The surface this nanobody covers, on a LytTR family DNA-binding domain from Paenibacillus, is mostly helix, bordered by loops and short stretches of strand. It mixes exposed hydrophobic side chains with basic ones. All the structures and outcomes here come from computation, and none has been measured.

Target sequence: MFLSLTKDVEGKSGFYQIKPDDVLYLSHEDGRVLFHLKNEEYTALGSLKYFYAALNASGYRYEKVDRNTVVNMDNVVLIDQNRGMLYFDEKISPYSKSCTIALTNYRSIVKQIMAINPSLIIN

Starting nanobody, numbered sequentially rather than by an antibody scheme: QVQLVESGGGSAQPGGSLRLSCAVSGSLSDDIALGWFRQAPGKQRELVARIISSLDVSNYADSVKGRFTISRDNGWNTVYLQSNSLKPEDSAVYYCNVQDFLPNKFPVPQYWGQGTQVTVSS

This is the structural model for those sequences.
């Protein structure tokens, strides 16, 4: 399955075909929905609620981890408990993509990701 | 305090079997993840197998699927790892681990055993 996403909210970049498997997380930033991949970012019209519902109905495993953040749980490889952060690479650098976990969601998110990813690292 | 004591490690031939046990004592909630990790020299500690009590789910590392089986007694006082078809790559120190998902506790409390050596001859 592919998503047709743009690089700007006006659609001037044209469409790019993106696999949901390659998405790390979604965020709502500066009035837009951003799709964060390893080295790239794309935009779409709509809401986090809409994409959360559509992706999960399509058989993907996305979850709300913070107010403005939805994570692709299949791509989480490390949880830093001291910082409350999810990472998508085993080796963290200052440029590693990450997202926060809200305290109220922490137990549920950690357990769900543990159930999905046996290689998950929890610091 | 929570204490974890591993036993059942030792030497095996390739294709052999070992059964690891972890005795769990102390006060834990009923919402836990209990399992086994291993660490070979020069490598990072990796999950081998775990049971998540509230989800009734068992996970296995891909490298051990079909060969290793995690189990526990009814009271969660002992967790076992039945390790069959052993390979030299399975040689490591095996650690018992529990994470206790206490309400409103951050970070999640985590406890480790001292480890038991498993050596599979090459």
């Amino acid at each position: 399955m592919f998503l047709s996403l743009t690089k700007d909210v006006e659609g001037k970049s044209g469409f790019y075909q993106i696999k949901p498997d390659d998405v790390l997380y979604l965020s709502h930033e500066d009035g837009r929905v951003l799709f964060h991949l390893k080295n790239e970012e794309y935009t779409a019209l709509g809401s986090l609620k809409y994409f959360y519902a559509a992706l999960n109905a399509s058989g993907y495993r996305y979850e709300k981890v913070d107010r403005n953040t939805v994570v692709n749980m299949d791509n989480v490889v490390l949880i830093d408990q001291n910082r409350g952060m999810l990472y998508f690479d085993e080796k963290i650098s200052p440029y590693s993509k990450s997202c926060t976990i809200a305290l109220t969601n922490y137990r549920s998110i950690v357990k769900q990701i543990m159930a999905i990813n046996p290689s998950l690292i929890i610091n | 305090q929570v204490q974890l004591v591993e036993s059942g490690g030792g030497s095996a031939q390739p294709g052999g079997s070992l059964r690891l046990s972890c005795a769990v004592s102390g006060s834990l909630s009923d919402d836990i993840a209990l399992g086994w990790f291993r660490q070979a020299p020069g490598k990072q500690r990796e999950l081998v197998a775990r049971i998540i009590s509230s989800l009734d789910v068992s996970n296995y590392a891909d490298s051990v699927k079909g060969r290793f089986t995690i189990s526990r007694d009814n009271g969660w006082n002992t967790v076992y790892l039945q390790s069959n078809s052993l390979k030299p790559e399975d040689s490591a120190v095996y650690y018992c681990n529990v994470q206790d998902f206490l309400p409103n506790k951050f970070p999640v409390p985590q406890y480790w055993g001292q480890g038991t050596q498993v050596t599979v001859s090459s």

In the starting model, the binder's Asp31 in CDR1 forms salt bridges with the target's Arg107 and Lys111. CDR2 lies over the target's Lys111, Met114 and Ala115, and framework Leu47 meets its Pro118. From CDR3, Phe101 rests along the helix, while Phe106, Pro107 and Val108 cover the target's Gln81, Gly84, Leu103 and Tyr106. Substitutions always refer to the binder, and each mutant is built on the current lead, initially this design.

Benchmarked against the start, I52W/L55V/P103F ranks lower for predicted binding. In CDR2, Ile52 had packed against the target's Lys111, Met114 and Ala115, and Leu55 against Lys111, while Pro103 in CDR3 only grazed Arg107. The mutant cannot be placed reliably, so there are no new contacts to read, and any of the three changes could be responsible.

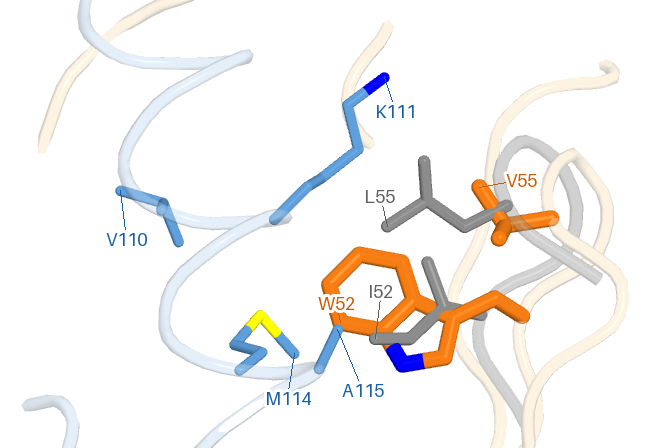
I52W and L55V laid onto the earlier pose near target Val110, Lys111, Met114 and Ala115, with old side chains gray, new ones orange and target residues blue. Throughout, dashed lines are the polar contacts of just the one model drawn; the text counts only contacts that most of the models share.

Under N104G, the modelled interface becomes neither stronger nor weaker. Asparagine and glycine at this CDR3 position both just brush the target's Arg107, so the amide seems to contribute little. Asn104 stays.

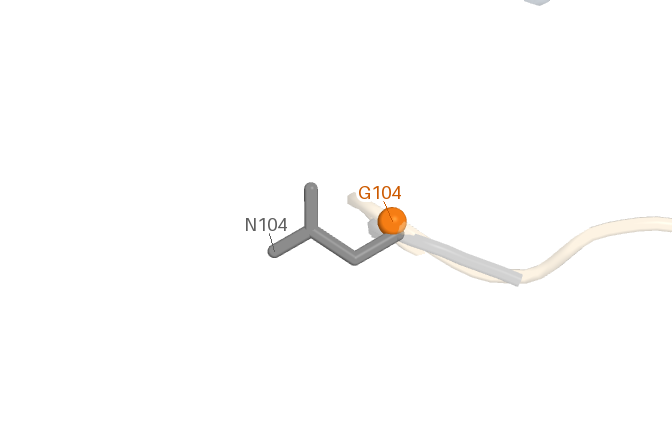
N104G, with no target residue close enough to be drawn.

With Q99L, predicted affinity goes up. Gln99, at the base of CDR3, hardly reached the target's Met114 and Ile122, whereas leucine packs against both. Giving these hydrophobic side chains a nonpolar partner probably explains the gain, which comes even though Asp31 loses its packing on the target's Lys111 and Asn59 its packing on Pro118. This mutant becomes the current lead.

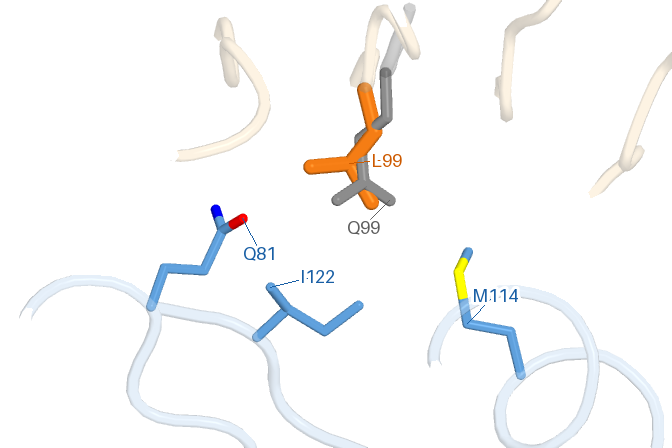
Q99L with target Gln81, Met114 and Ile122.

For L102Y/P103V/K105E, the computed result is parity with the current lead. All three CDR3 residues remain peripheral. Position 102 loses a backbone hydrogen bond to the target's Arg107, Val103 skims that arginine as proline did, and Glu105 brushes the target's Tyr106 without forming a salt bridge on this basic surface. Elsewhere, Asn59 regains the target's Pro118 and Phe106 its Gly84. None of the substitutions is kept.

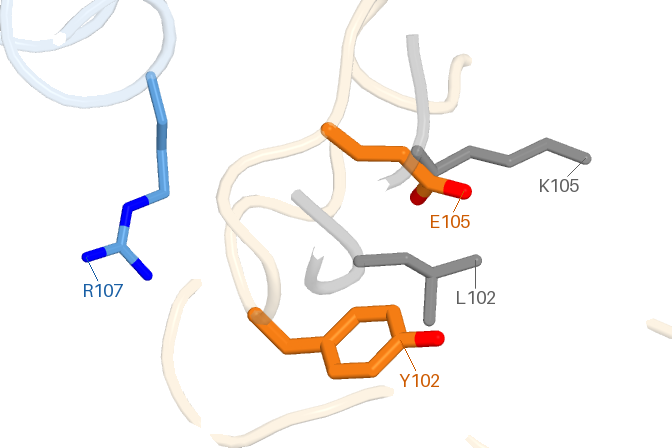
L102Y and K105E with target Arg107.

As far as predicted binding goes, S54R/F106Y/V108I is beneficial. The binder's new Tyr106 still packs on the target's Leu103 and Tyr106, and adds hydrogen bonds to the backbone of Gln81 and Gly84, presumably through its hydroxyl. Ile108 keeps valine's backbone hydrogen bond to the target's Gln81 and, being a carbon larger, reaches past Tyr106 to Arg107 and Val110, although Phe101 lets go of Val110. In CDR2, Arg54 gives up serine's hydrogen bond to the target's Lys111 and finds no lasting partner. The contacts point to the CDR3 pair without separating their contributions. All three are carried into the current lead.

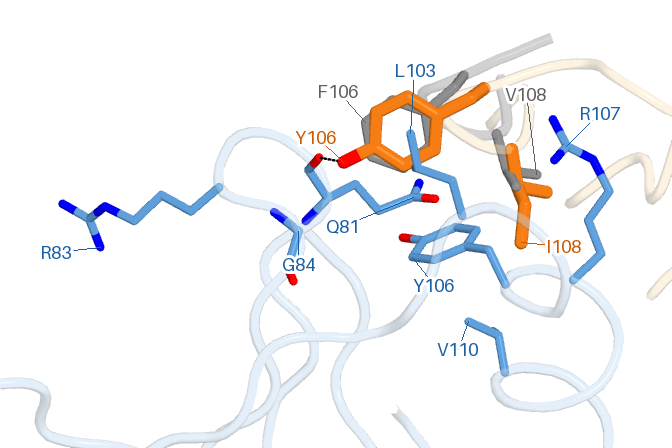
F106Y and V108I with target Gln81, Gly84, Leu103, Tyr106, Arg107 and Val110.

Set against that lead, R50W/K105Y ranks far lower for predicted binding and has no dependable pose. Arg50 in CDR2 had lain against the target's Met114, while Lys105 scarcely met Arg107. An indole can suit methionine, but here it may be too broad and rigid to replace a flexible arginine. Position 50 is the likelier culprit, though it is not changed alone.

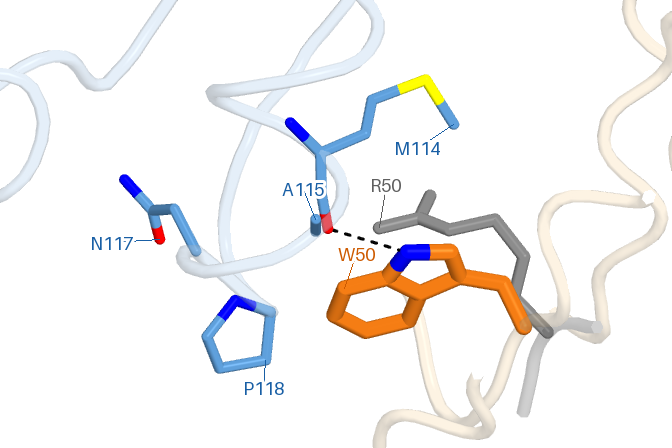
R50W with target Met114, Ala115, Asn117 and Pro118.

Under F101P/Y106F, the interface is expected to become much weaker, and the model settles on no convincing arrangement. Phe101 had covered the target's Lys111 and Met114; proline loses that ring and constrains the CDR3 backbone. Meanwhile, phenylalanine at 106 lacks the hydroxyl for bonding to the target's backbone at Gln81 and Gly84. Earlier designs docked with Phe106, so I suspect the proline more.

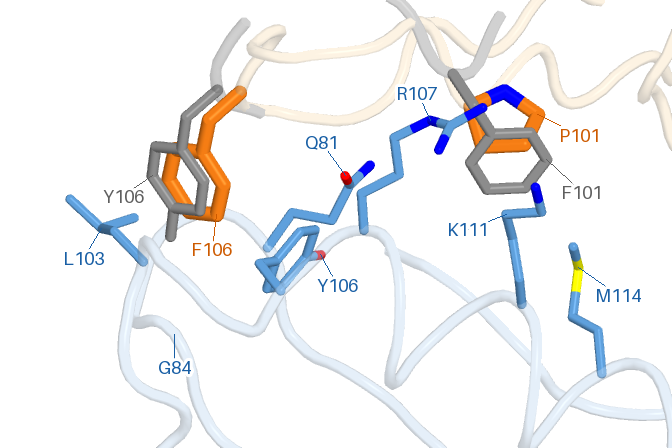
Y106F and F101P with target Gln81, Gly84, Leu103, Tyr106, Arg107, Lys111 and Met114.

With L102P, computed affinity holds steady. Leu102 had a backbone hydrogen bond to the target's Arg107, and proline makes only glancing contact. As with tyrosine earlier, the bond disappears at no evident cost, which suggests it matters little. The lead keeps leucine.

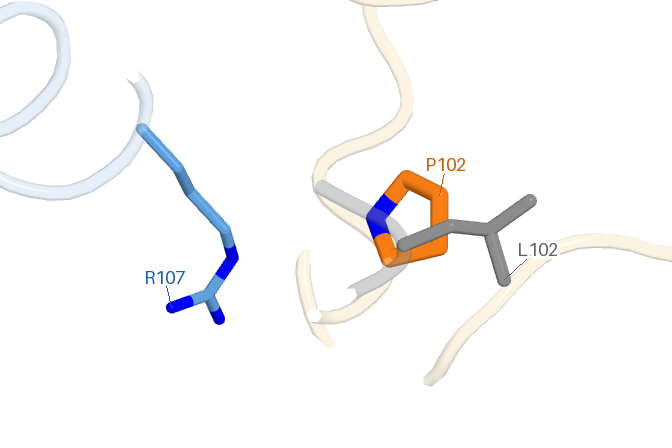
L102P with target Arg107.

Taken alone, I52W comes out level with the current lead in predicted binding. Isoleucine packs on the target's Met114 and Ala115, and tryptophan on Lys111 and Met114, so the larger side chain trades one neighbor for another. The binder's Tyr106 also picks up packing on Gly84. This tolerance suggests that the first mutant suffered from L55V, P103F or the combination, although the background has since changed. Ile52 is retained.

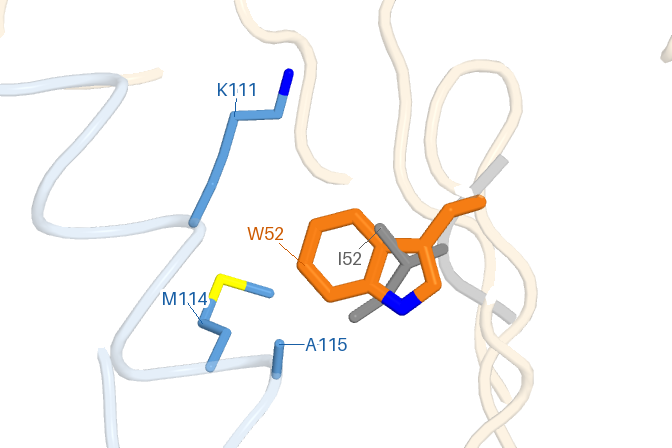
I52W with target Lys111, Met114 and Ala115.

For modelled binding, R50Y/N59Q/P107R is severely detrimental. It replaces three contacting residues: Arg50 on the target's Met114, Asn59 on Pro118 and Pro107 on Gln81. No trustworthy pose shows what the replacements do. An aromatic at 50 has now accompanied a large loss twice, consistent with a poor fit there, but the other two substitutions may share the blame.

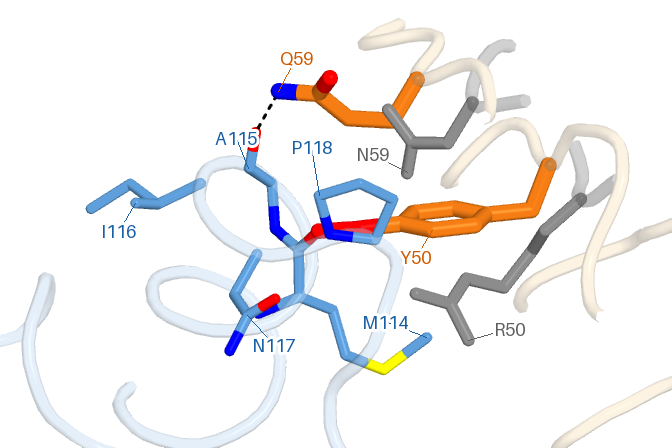
R50Y and N59Q with target Met114, Ala115, Ile116, Asn117 and Pro118.

Compared with the current lead, L102P/Y106F/I108V ranks lower for predicted binding. Phe106 packs on the target's Gln81, Gly84, Leu103 and Tyr106 but makes neither of tyrosine's hydrogen bonds. Val108 keeps its backbone bond to Gln81 and its packing on the target's Tyr106, yet falls short of Arg107 and Val110, the latter reclaimed by Phe101. Pro102 again drops the bond to Arg107. Since L102P alone was neutral on this same lead, the loss most likely comes from reverting 106 and 108, which supports their joint part in the earlier gain.

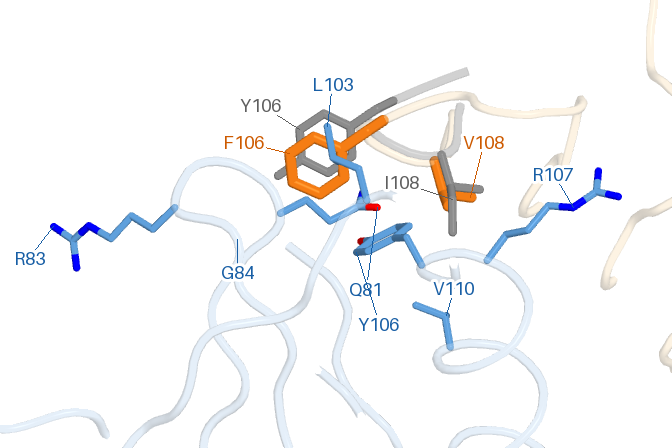
Y106F and I108V with target Gln81, Gly84, Leu103, Tyr106, Arg107 and Val110.

Under K105T/P107K, the predicted interface becomes much stronger. Pro107 had simply rested on the target's Gln81, whereas Lys107 hydrogen-bonds to Asn82. Position 105 stays marginal, with threonine near the target's Leu103 and Tyr106 instead of Arg107.

The neighbors shift too. The binder's Tyr106 leaves the backbone of Gln81 and now bonds to that of the target's Ile101 and Leu103, packs on Gly84, and uses its own backbone to bond to the target's Tyr106. Ile52 and Leu55 regain the target's Lys111, while Gln110 loses a bond to the backbone of Ile122. Removing the proline may let CDR3 seat better, but the two substitutions cannot be credited separately. Both enter the current lead.

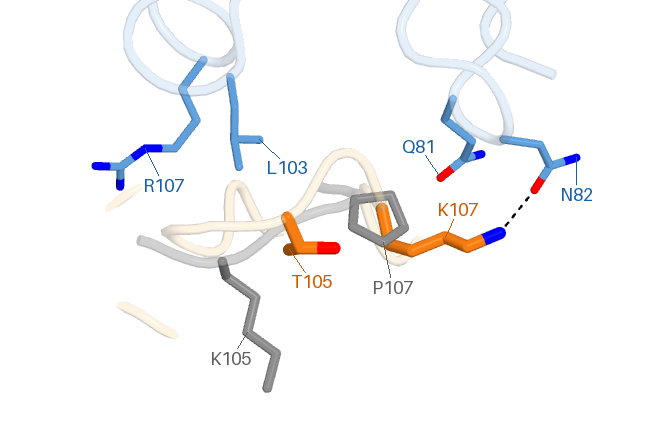
P107K and K105T with target Gln81, Asn82, Leu103 and Arg107.

With D31K/F101I/I108D, predicted affinity drops steeply, and no credible pose remains. Lys31 puts a positive charge where aspartate paired with the target's Arg107 and Lys111. Ile101 removes the ring spanning Arg107, Lys111 and Met114, and Asp108 brings a carboxylate to where isoleucine packed on the target's Tyr106, Val110 and Ile122. Charge repulsion, lost packing and a buried charge could each do the damage.

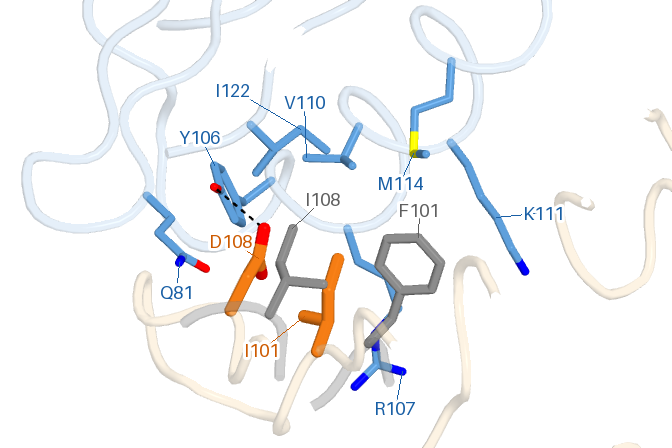
I108D and F101I with target Gln81, Tyr106, Arg107, Val110, Lys111, Met114 and Ile122.

For F101R/Y106I, the computed result is a large loss relative to the current lead, again without a reliable placement. Both contacting CDR3 aromatics go at once. Arginine at 101 would face the target's Arg107 and Lys111 with a like charge. Isoleucine at 106 has neither the ring that covered the target's Gly84, Leu103 and Tyr106 nor a hydroxyl to offer the nearby backbone.

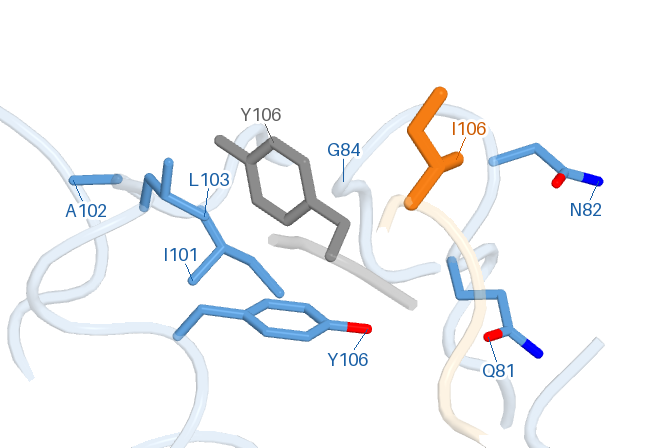
Y106I laid onto the earlier pose, with target Gln81, Gly84, Ile101, Leu103 and Tyr106.

In terms of predicted binding, P103S/Y106F is strongly detrimental. Phe106 preserves the ring's packing and the bond from its own backbone, but loses the hydrogen bonds to the backbone of the target's Ile101 and Leu103. Ser103, replacing a proline that hardly met Arg107, forms a backbone bond to that target residue, as does Leu102. However, Asp31 loses its salt bridge to Arg107, and Ile108 its contact with the target's Ile122. The missing hydroxyl is a plausible cause, though a looser loop without Pro103 may contribute.

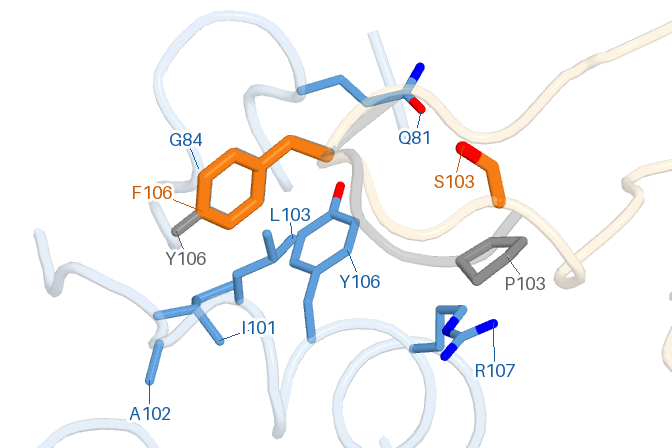
Y106F and P103S with target Gln81, Gly84, Ile101, Leu103, Tyr106 and Arg107.

Benchmarked against the current lead, F101Y/L102Y/I108T ranks far lower for predicted binding and cannot be docked with confidence. Leu102 was peripheral, and tyrosine there was tolerated in an earlier mutant, so suspicion falls on the other two. Tyr101 adds a hydroxyl to the ring lying on the target's Arg107, Lys111 and Met114, and Thr108 is smaller and more polar than the isoleucine against Tyr106, Val110 and Ile122. Either may leave a polar group without a partner.

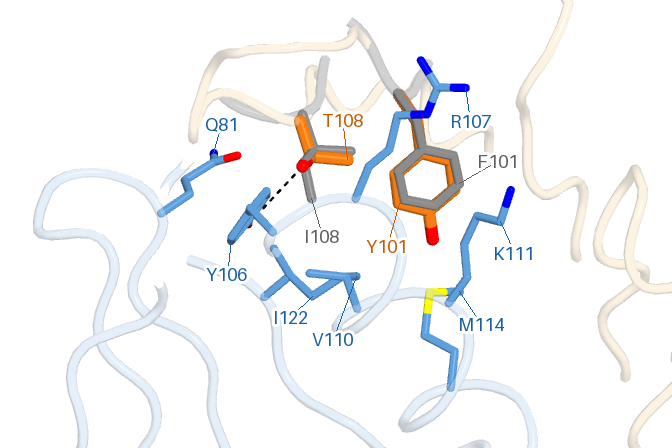
F101Y and I108T with target Gln81, Tyr106, Arg107, Val110, Lys111, Met114 and Ile122.

Under L102Q/N104G/P109T, the modelled interface becomes far weaker. Gln102 gains a backbone hydrogen bond to the target's Arg107, Gly104 loses asparagine's faint touch on Leu103, and position 109 has no steady contact before or after. The binder's Tyr106 loses its bond to the backbone of the target's Leu103. These small changes do not explain so large a drop. N104G was neutral in the starting design, but adding a glycine while removing a proline might leave this CDR3 too flexible.

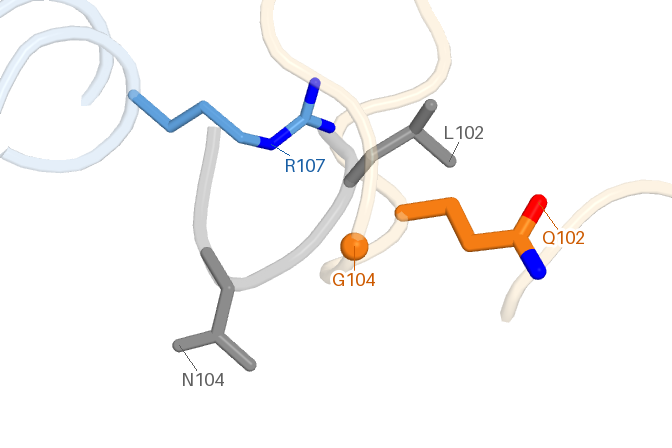
L102Q and N104G with target Arg107, the old binder laid onto the new pose.

The best design overall is therefore the K105T/P107K mutant, which carries S54R/Q99L/K105T/F106Y/P107K/V108I relative to the start. It is predicted to bind far better than the starting nanobody, and its interface is modelled with confidence.

Final sequence: QVQLVESGGGSAQPGGSLRLSCAVSGSLSDDIALGWFRQAPGKQRELVARIISRLDVSNYADSVKGRFTISRDNGWNTVYLQSNSLKPEDSAVYYCNVLDFLPNTYKIPQYWGQGTQVTVSS

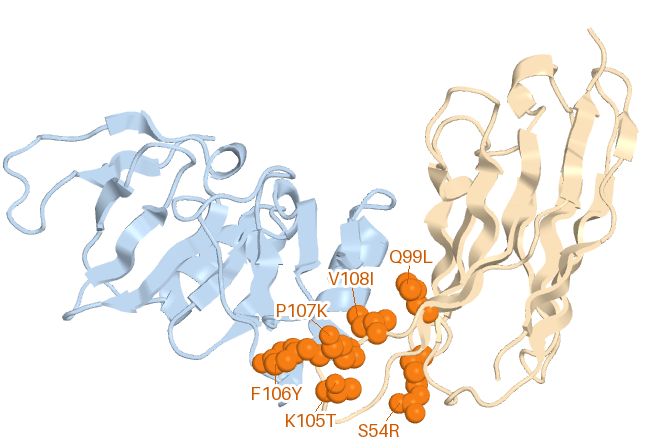
The whole final complex, with the target pale blue, the binder pale orange and side chains that differ from the start as orange spheres.

For this target, the predictions favor nonpolar cover for the helix, with hydrogen bonds and salt bridges around it. That means leucine at binder position 99 against the target's Met114, phenylalanine at 101 across Arg107, Lys111 and Met114, and isoleucine at 108 against Tyr106, Val110 and Ile122. The binder's 106 does best as tyrosine, which can both pack and bond to exposed target backbone. Lys107, introduced with Thr105, reaches the target's Asn82, and Asp31 complements its Arg107 and Lys111. The binder's Leu47, Arg50, Ile52, Leu55 and Asn59 complete the cover from the target's Lys111 to Pro118. Position 52 accepts a larger hydrophobe, and 102 and 104 each tolerated a single substitution, though none of these improved predicted binding.

The predictions argue against aromatics at 50, a positive charge at 31, replacing Phe101, stripping the hydroxyl from 106, polar residues at 108, and loosening CDR3 at Pro103 or Pro109. All of those warnings come from mutants with several substitutions, so they are less certain than the computed gain from leucine at 99.